Scientist: The target is a protein adenylyltransferase from Petrotogaceae.

Target sequence: MKDYSVKDNYYCYENSFVLKNKFEIKDQKILDSVEKNITGAILLLLQSKNFDKEELDYDFFMWLHKYIFGDIYSWAGELRVVDLIKGNFKFAHYSYLDDQMVSYFERLKKDKYLIDHKNEKLIKHLTYYITELNIIHPFREGNGRVIREYFRILLKRKNLYIDYADKERYLEAMIESPYKTDKLEAFLIKNLKGIE

Starting binder: DIEELLEAFLAIADMDREEFVEAFKEIVRALIRKFFESGGDDDEALEQLLSYIEFLGRYIFRRLRKDGTFEDDFFAFKRRRRRRRAR

Predicted structure:
């Protein structure tokens, strides 16, 4: 799903909302279908991969976006160079992205990537880190999918996963999360589950 | 010929999961290329293209879930990622 209805001359084709892409698709319906199906296949490949010995740092997060979107967009795995707005919420200014991403992953590393966090402490930290990464919104597109995949990988180390079956409640929680995190926290309490 | 490409893709049986996804991407590229070479402005042709892409997407999704045994070359990934990607 596209996060924004913003036209720009850097990422989009001239006078268009359609993102420049490696398939040279200029029709939004075709691009949406191609992106969904290619990224869906790649996300399935990622589920069979083992990342238990990888450090889930800034470089890993950027690589993850490139892996998912690199066949479609030349800017995959690169910080955006334009600002993004969704509704009335303005995401992090692009000139601050690198500093904010460095700070984010330094803090997460100090928390040991949540490996020792359990129960209520885990829920509160997960709520914080998901929210902060979404507010940064470091890419032109694909932020939601890469954030979900990153935390899927992180939580798999703990034999946990987030059940996104209630997509409406998840979307509502994420839209509200820049202002208050109550709904996201409640969503995680209900939907963070054990794999075994 | 689109139908020949589709039949060849559907007949692939002994390809590892990554190679299979690469073949899928190449079929999608071929479909898009042929759509634009035919003019690319007919609503019926557009709907047929979308139908092929959705069919192939569902097909590969089923194949990847069905045979989940996969040797993950974890170390090859680490070696290739030593160089940082520039911002």
């Amino acid at each position: 799903m596209k996060d924004y209805s913003v036209k720009d001359n850097y990422y989009c084709y001239e006078n268009s909302f359609v993102l420049k892409n490696k398939f040279e698709i200029k029709d939004q319906k075709i691009l949406d279908s191609v992106e969904k199906n290619i990224t869906g296949a790649i996300l399935l490949l990622l589920q069979s991969k083992n990342f238990d010995k990888e450090e889930l740092d800034y470089d890993f997060f950027m690589w993850l976006h490139k892996y998912i979107f690199g066949d479609i967009y030349s800017w995959a795995g690169e910080l955006r160079v334009v600002d993004l707005i969704k509704g009335n919420f303005k995401f992090a200014h692009y000139s601050y992205l690198d500093d904010q991403m460095v700070s984010y992953f330094e803090r997460l590393k100090k928390d040991k990537y949540l490996i020792d966090h359990k129960n209520e402490k885990l829920i509160k930290h997960l709520t914080y880190y998901i929210t902060e990464l979404n507010i940064i919104h470091p890419f032109r597109e694909g932020n939601g999918r890469v954030i979900r995949e990153y935390f899927r990988i992180l939580l798999k180390r703990k034999n946990l996963y987030i059940d996104y079956a209630d997509k409406e409640r998840y979307l509502e929680a994420m839209i509200e999360s820049p202002y208050k995190t109550d709904k996201l926290e409640a969503f995680l309490i209900k939907n963070l589950k054990g794999i075994e | 010929d689109i139908e020949e490409l589709l039949e060849a893709f559907l007949a692939i049986a002994d390809m590892d999961r990554e190679e299979f996804v690469e073949a899928f991407k190449e079929i999608v590229r071929a479909l898009i290329r042929k759509f634009f070479e035919s003019g690319g402005d007919d609503d019926e042709a557009l709907e047929q293209l979308l139908s092929y892409i959705e069919f192939l997407g569902r097909y590969i999704f089923r194949r990847l879930r069905k045979d989940g045994t996969f040797e993950d070359d974890f170390f090859a990934f680490k070696r290739r990622r030593r160089r940082r990607r520039a911002r």

Colleague: All structures and binding effects here are inferred by computation, not observed.

Scientist: What does F24S+K25Y+R81W do to the binder?

Colleague: It ranks far worse, and no reliable binding mode emerges. In the baseline's helix 2, F24 rests against target N37 and I38, while K25 meets I38 and forms a salt bridge with target D71. Losing the ring and the charge probably matters more than changing R81, which has no consistent partner.

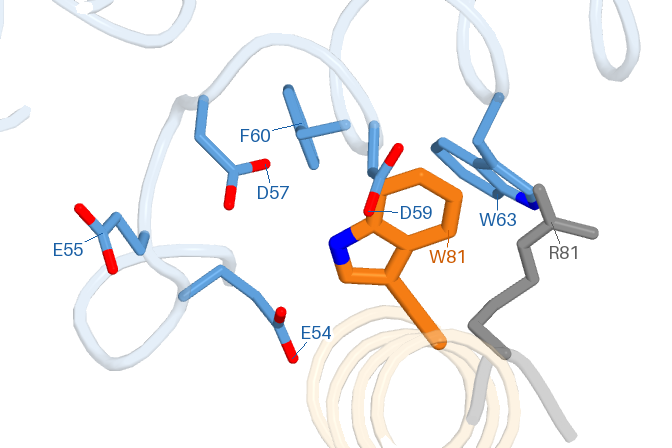
R81W overlaid on the earlier pose near target F60 and W63, with the old side chain gray, the new orange and target residues blue. These views use one predicted model apiece and draw its polar contacts as dashes; only those that persist from model to model count as bonds in the text.

Scientist: And G57W+F70W+A86R?

Colleague: This also ranks far worse, with no dependable placement. G57 in helix 3 only grazes target N37, F70 skims target S48, and A86 has no regular contact. Tryptophan may be too bulky at 57, but that substitution isn't isolated.

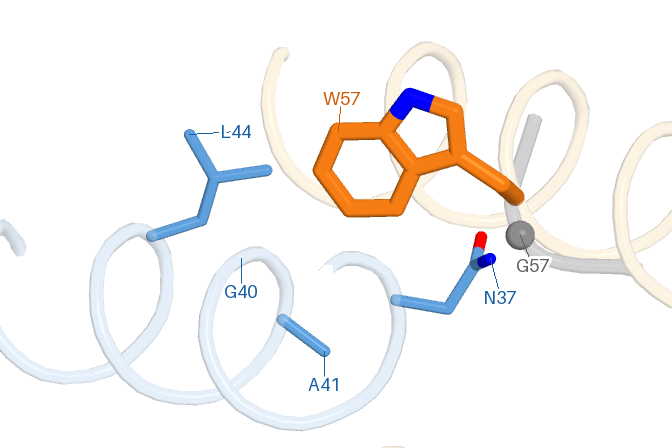
G57W with target N37, G40, A41 and L44.

Scientist: How about F24Q+K25S+I32L in helix 2?

Colleague: It is predicted to destabilize the complex greatly, leaving the pose uncertain. The aromatic ring and the charge facing target D71 disappear again, and I32, which lies against target F23 and I25, changes shape.

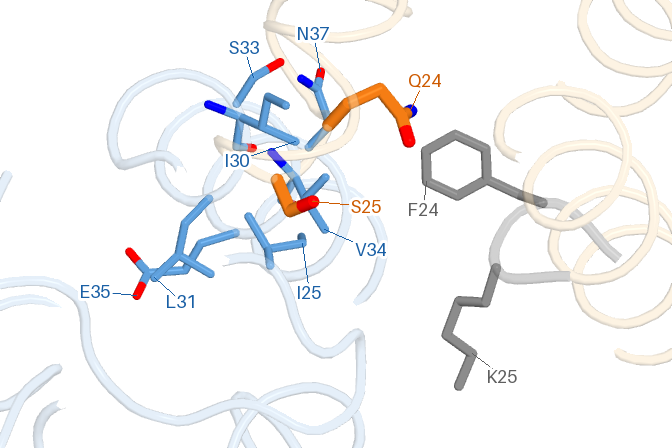
K25S and F24Q overlaid on the earlier pose, with target I30, V34 and N37.

Scientist: What happens with R17G+K25E+F74R?

Colleague: It ranks far worse and has no trustworthy pose. Binder R17 only brushes target L44, L45 and S48, and F74 has no steady partner. K25E would turn the attraction to target D71 into repulsion, a plausible cause, though glycine could also loosen helix 2.

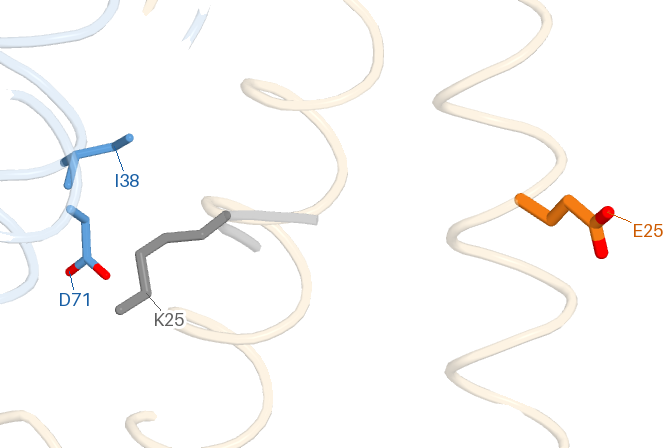
K25E overlaid on the earlier pose, with target I38 and D71.

Scientist: What about F61R alone, in helix 3?

Colleague: That ranks better and becomes the baseline. Arginine keeps phenylalanine's contact with target L44 and adds a hydrogen bond to target N37. Its long stem and polar tip seem to suit this mixed surface. An unfavorable approach between binder E22 and target D71 also disappears.

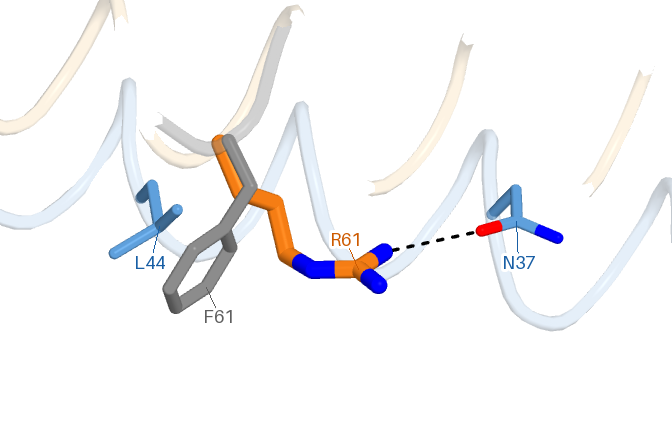
F61R with target N37 and L44.

Scientist: And adding L46I+E54D+R81K?

Colleague: The trio is predicted to stabilize the complex, so all three carry forward. In helix 3, I46 preserves the contact with target I30. D54 keeps the salt bridge to target K36 and regains hydrogen bonds to S33 and N37 that E54 made in the starting design. K81 remains unengaged. Binder K25 moves from target I38 to I42, and binder F36 reaches target E24. The shorter acid may fit better, but the credit is shared.

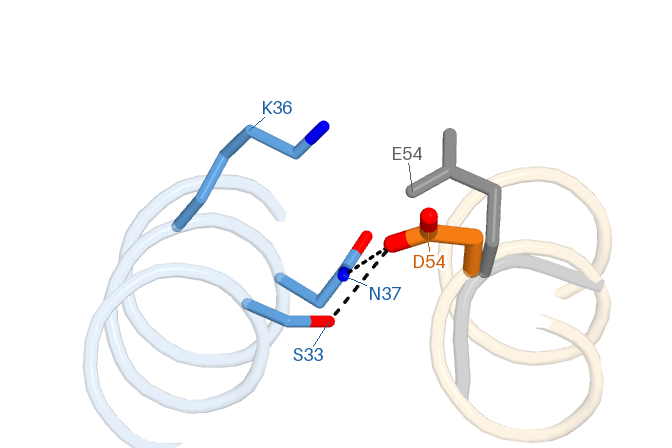
E54D with target S33, K36 and N37.

Scientist: How does I32Y+L50T fare?

Colleague: It ranks far worse. Y32 keeps target I25, adds E24 and I30, and hydrogen-bonds to E24's backbone. T50 keeps target I30 but trades K29 for S33. Meanwhile, binder F24 loses target A41, and binder E22 again nears target D71. A bulky ring and a polar threonine may disturb this largely hydrophobic patch.

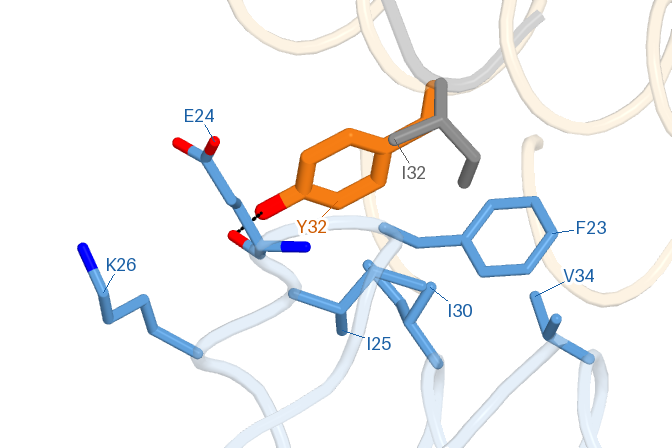
I32Y with target F23, E24, I25 and I30.

Scientist: And I32V by itself?

Colleague: It ranks about the same, so the baseline retains I32. Valine holds target I25 and adds F23, while binder R61 loses target G40. A slightly smaller branched side chain appears tolerated.

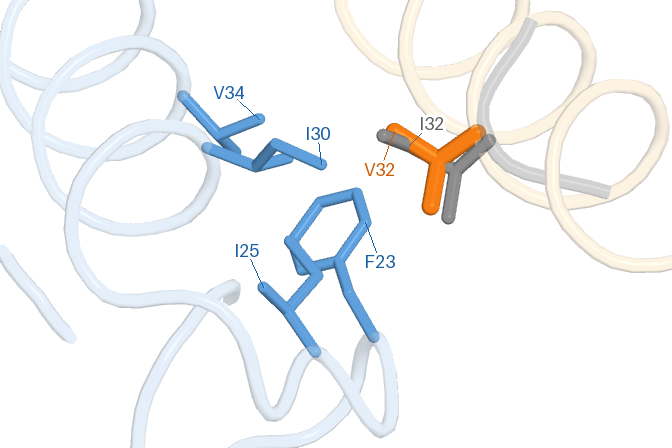
I32V with target F23, I25, I30 and V34.

Scientist: What does L64G do in helix 3?

Colleague: It is predicted to destabilize the complex severely. Leucine covers target A41 and L44, whereas glycine scarcely reaches L44. That suggests this hydrophobic cover matters, although glycine may also weaken the helix.

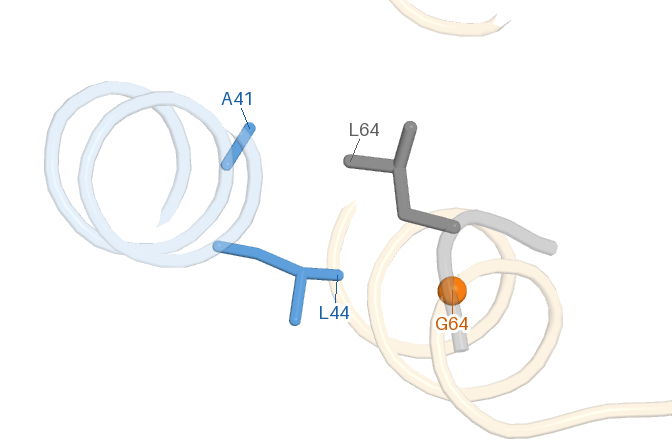
L64G with target A41 and L44.

Scientist: What of F24I+I53W+L64K?

Colleague: That trial ranks far worse. I24 retains target A41 but loses N37 and I38. W53 meets target S33, V34 and N37, as isoleucine does. K64 loses target A41 and brings a charge beside L44. The binder shifts, and new contacts from its R17 and F20 apparently fail to compensate.

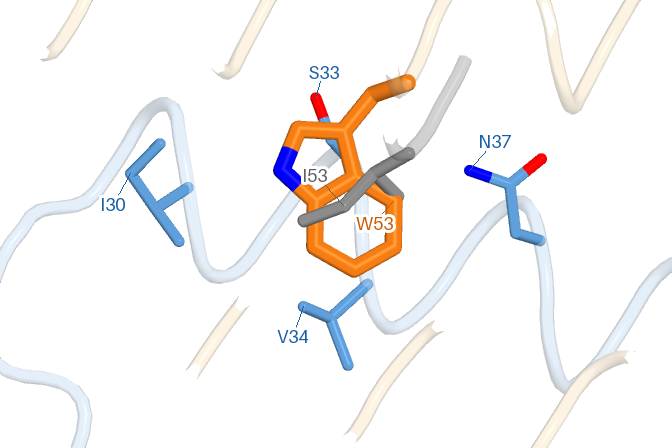
I53W with target I30, S33, V34 and N37.

Scientist: And R17M+G57A+L64M?

Colleague: It ranks worse. M17 settles against target L45 and S48, and A57 against N37, both closer contacts than before. M64 keeps target L44 but exchanges A41 for L45. The pose moves, and binder I53 loses target S33. Every replacement of L64 so far gives up A41, which may be a shared weakness.

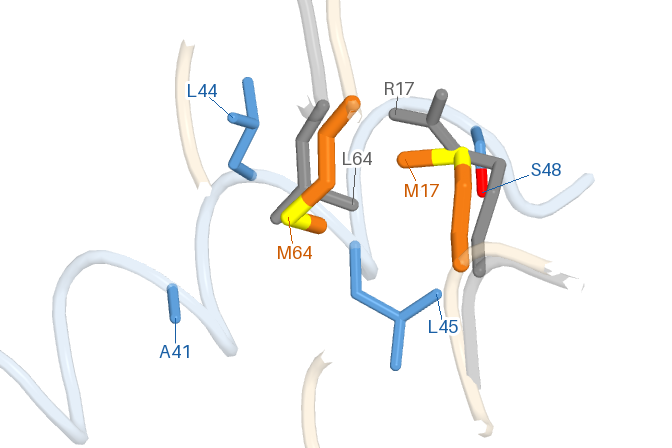
L64M and R17M with target A41, L44, L45 and S48.

Scientist: How does E18D+L50V compare?

Colleague: It ranks better, and both substitutions join the baseline. D18 in helix 2 preserves the contact with target L45 and the salt bridge to K49. V50 keeps target K29 and I30 and adds S33. Binder R29 gains a salt bridge to target D71, and binder I46 reaches target D27. Shorter side chains with unchanged chemistry may allow a closer fit, though neither is tested alone.

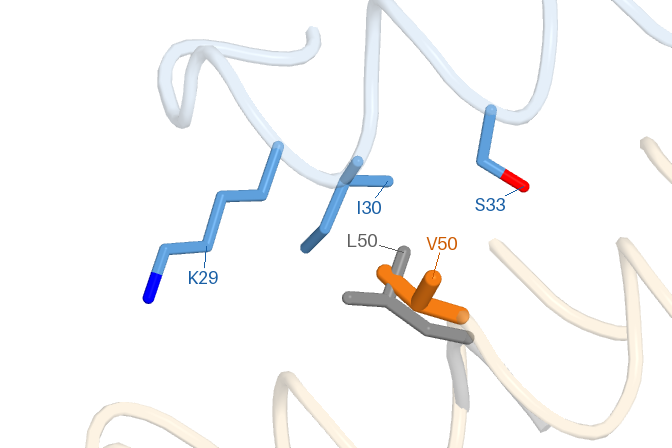
L50V with target K29, I30 and S33.

Scientist: What about G57Q+I60Y in helix 3?

Colleague: The pair is predicted to destabilize the complex. Both new residues hydrogen-bond to target N37, and Y60 spreads beyond isoleucine's A41 contact to N37, G40 and L44. However, binder R17 loses its hydrogen bond to target S48, binder E47 its salt bridge to target K29, and binder I53 its contact with target V34. Local gains seem to cost fit elsewhere.

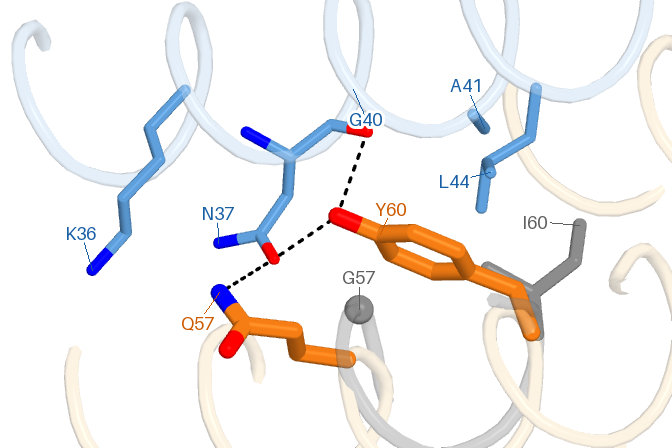
I60Y and G57Q with target N37, G40, A41 and L44.

Scientist: And I32Y+G57H+R65M?

Colleague: It ranks far worse, with no credible docking arrangement. In the baseline, I32 nestles among target F23, I25 and V34, G57 lies near target N37, and R65 leans on target L44. Crowding at 32 or 57 is plausible, but there are no reliable new contacts to confirm it.

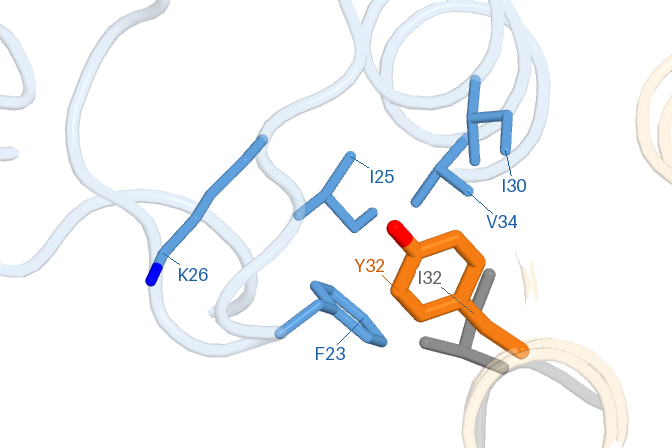
I32Y with target F23, I25, I30 and V34.

Scientist: What comes of K25R+I46L+D54F?

Colleague: A large destabilization is predicted, and the pose is unresolved. R25 retains the charge that pairs with target D71, and L46, replacing the isoleucine against target D27 and I30, restores the starting residue. D54F is the likeliest suspect, since phenylalanine cannot reproduce the polar bonds to target S33, K36 and N37.

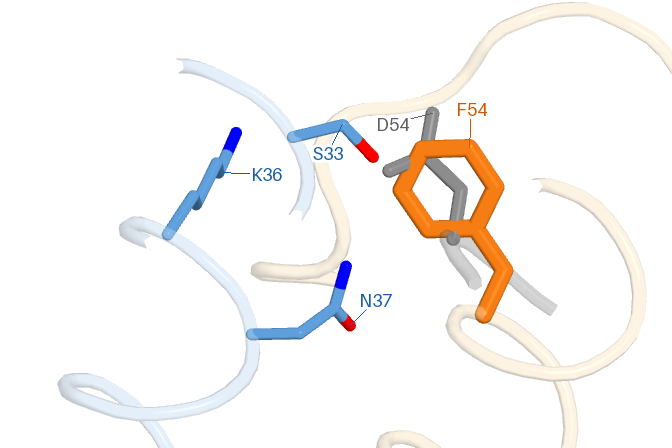
D54F with target S33, K36 and N37.

Scientist: And V28Y in helix 2?

Colleague: It ranks worse. Tyrosine extends valine's contact with target V34 to N37 and I38, but binder R17 loses target S48, and binder K25 slips from target I42 to I38. The ring may nudge the helix out of place.

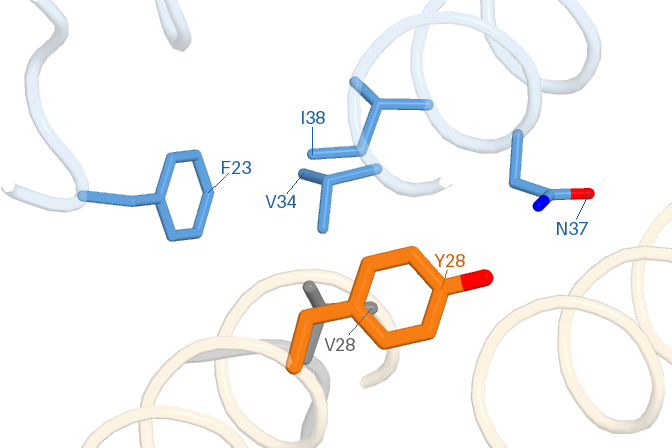
V28Y with target F23, V34, N37 and I38.

Scientist: Which design is best overall?

Colleague: The one carrying E18D+L46I+L50V+E54D+F61R+R81K. It ranks far better than the start, and its interface is confidently predicted.

Final binder: DIEELLEAFLAIADMDRDEFVEAFKEIVRALIRKFFESGGDDDEAIEQLVSYIDFLGRYIRRRLRKDGTFEDDFFAFKRRKRRRRAR

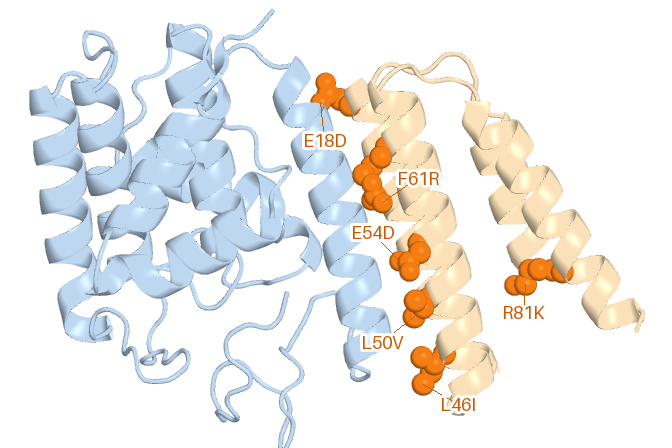
The final complex, with the target pale blue, the binder pale orange and side chains that differ from the start as orange spheres.

Scientist: So what does this target want from a binder?

Colleague: The predictions favor two helices, here 2 and 3, with closely fitted hydrophobic side chains. Binder V28, I32, I46, V50 and I53 cover the target patch around I25, I30 and V34, with valine also tolerated at 32. Binder F24 lies over target N37, I38 and A41, while binder I60 and L64 cover A41, with L64 also reaching L44.

Around these, the predictions favor complementary polar groups: acids at binder 18 and 47 for target K49 and K29, bases at binder 25 and 29 for target D71, and aspartate at 54 for target S33, K36 and N37. Arginine at 61 serves both target N37 and L44.

They disfavor tyrosine at 28 and glycine at 64. On weaker evidence from combined substitutions, avoid enlarging 32, 57 or 60, replacing F24, or removing the charges at 25 and 54. Extra local contacts are not expected to help when the rest of the interface loses its fit.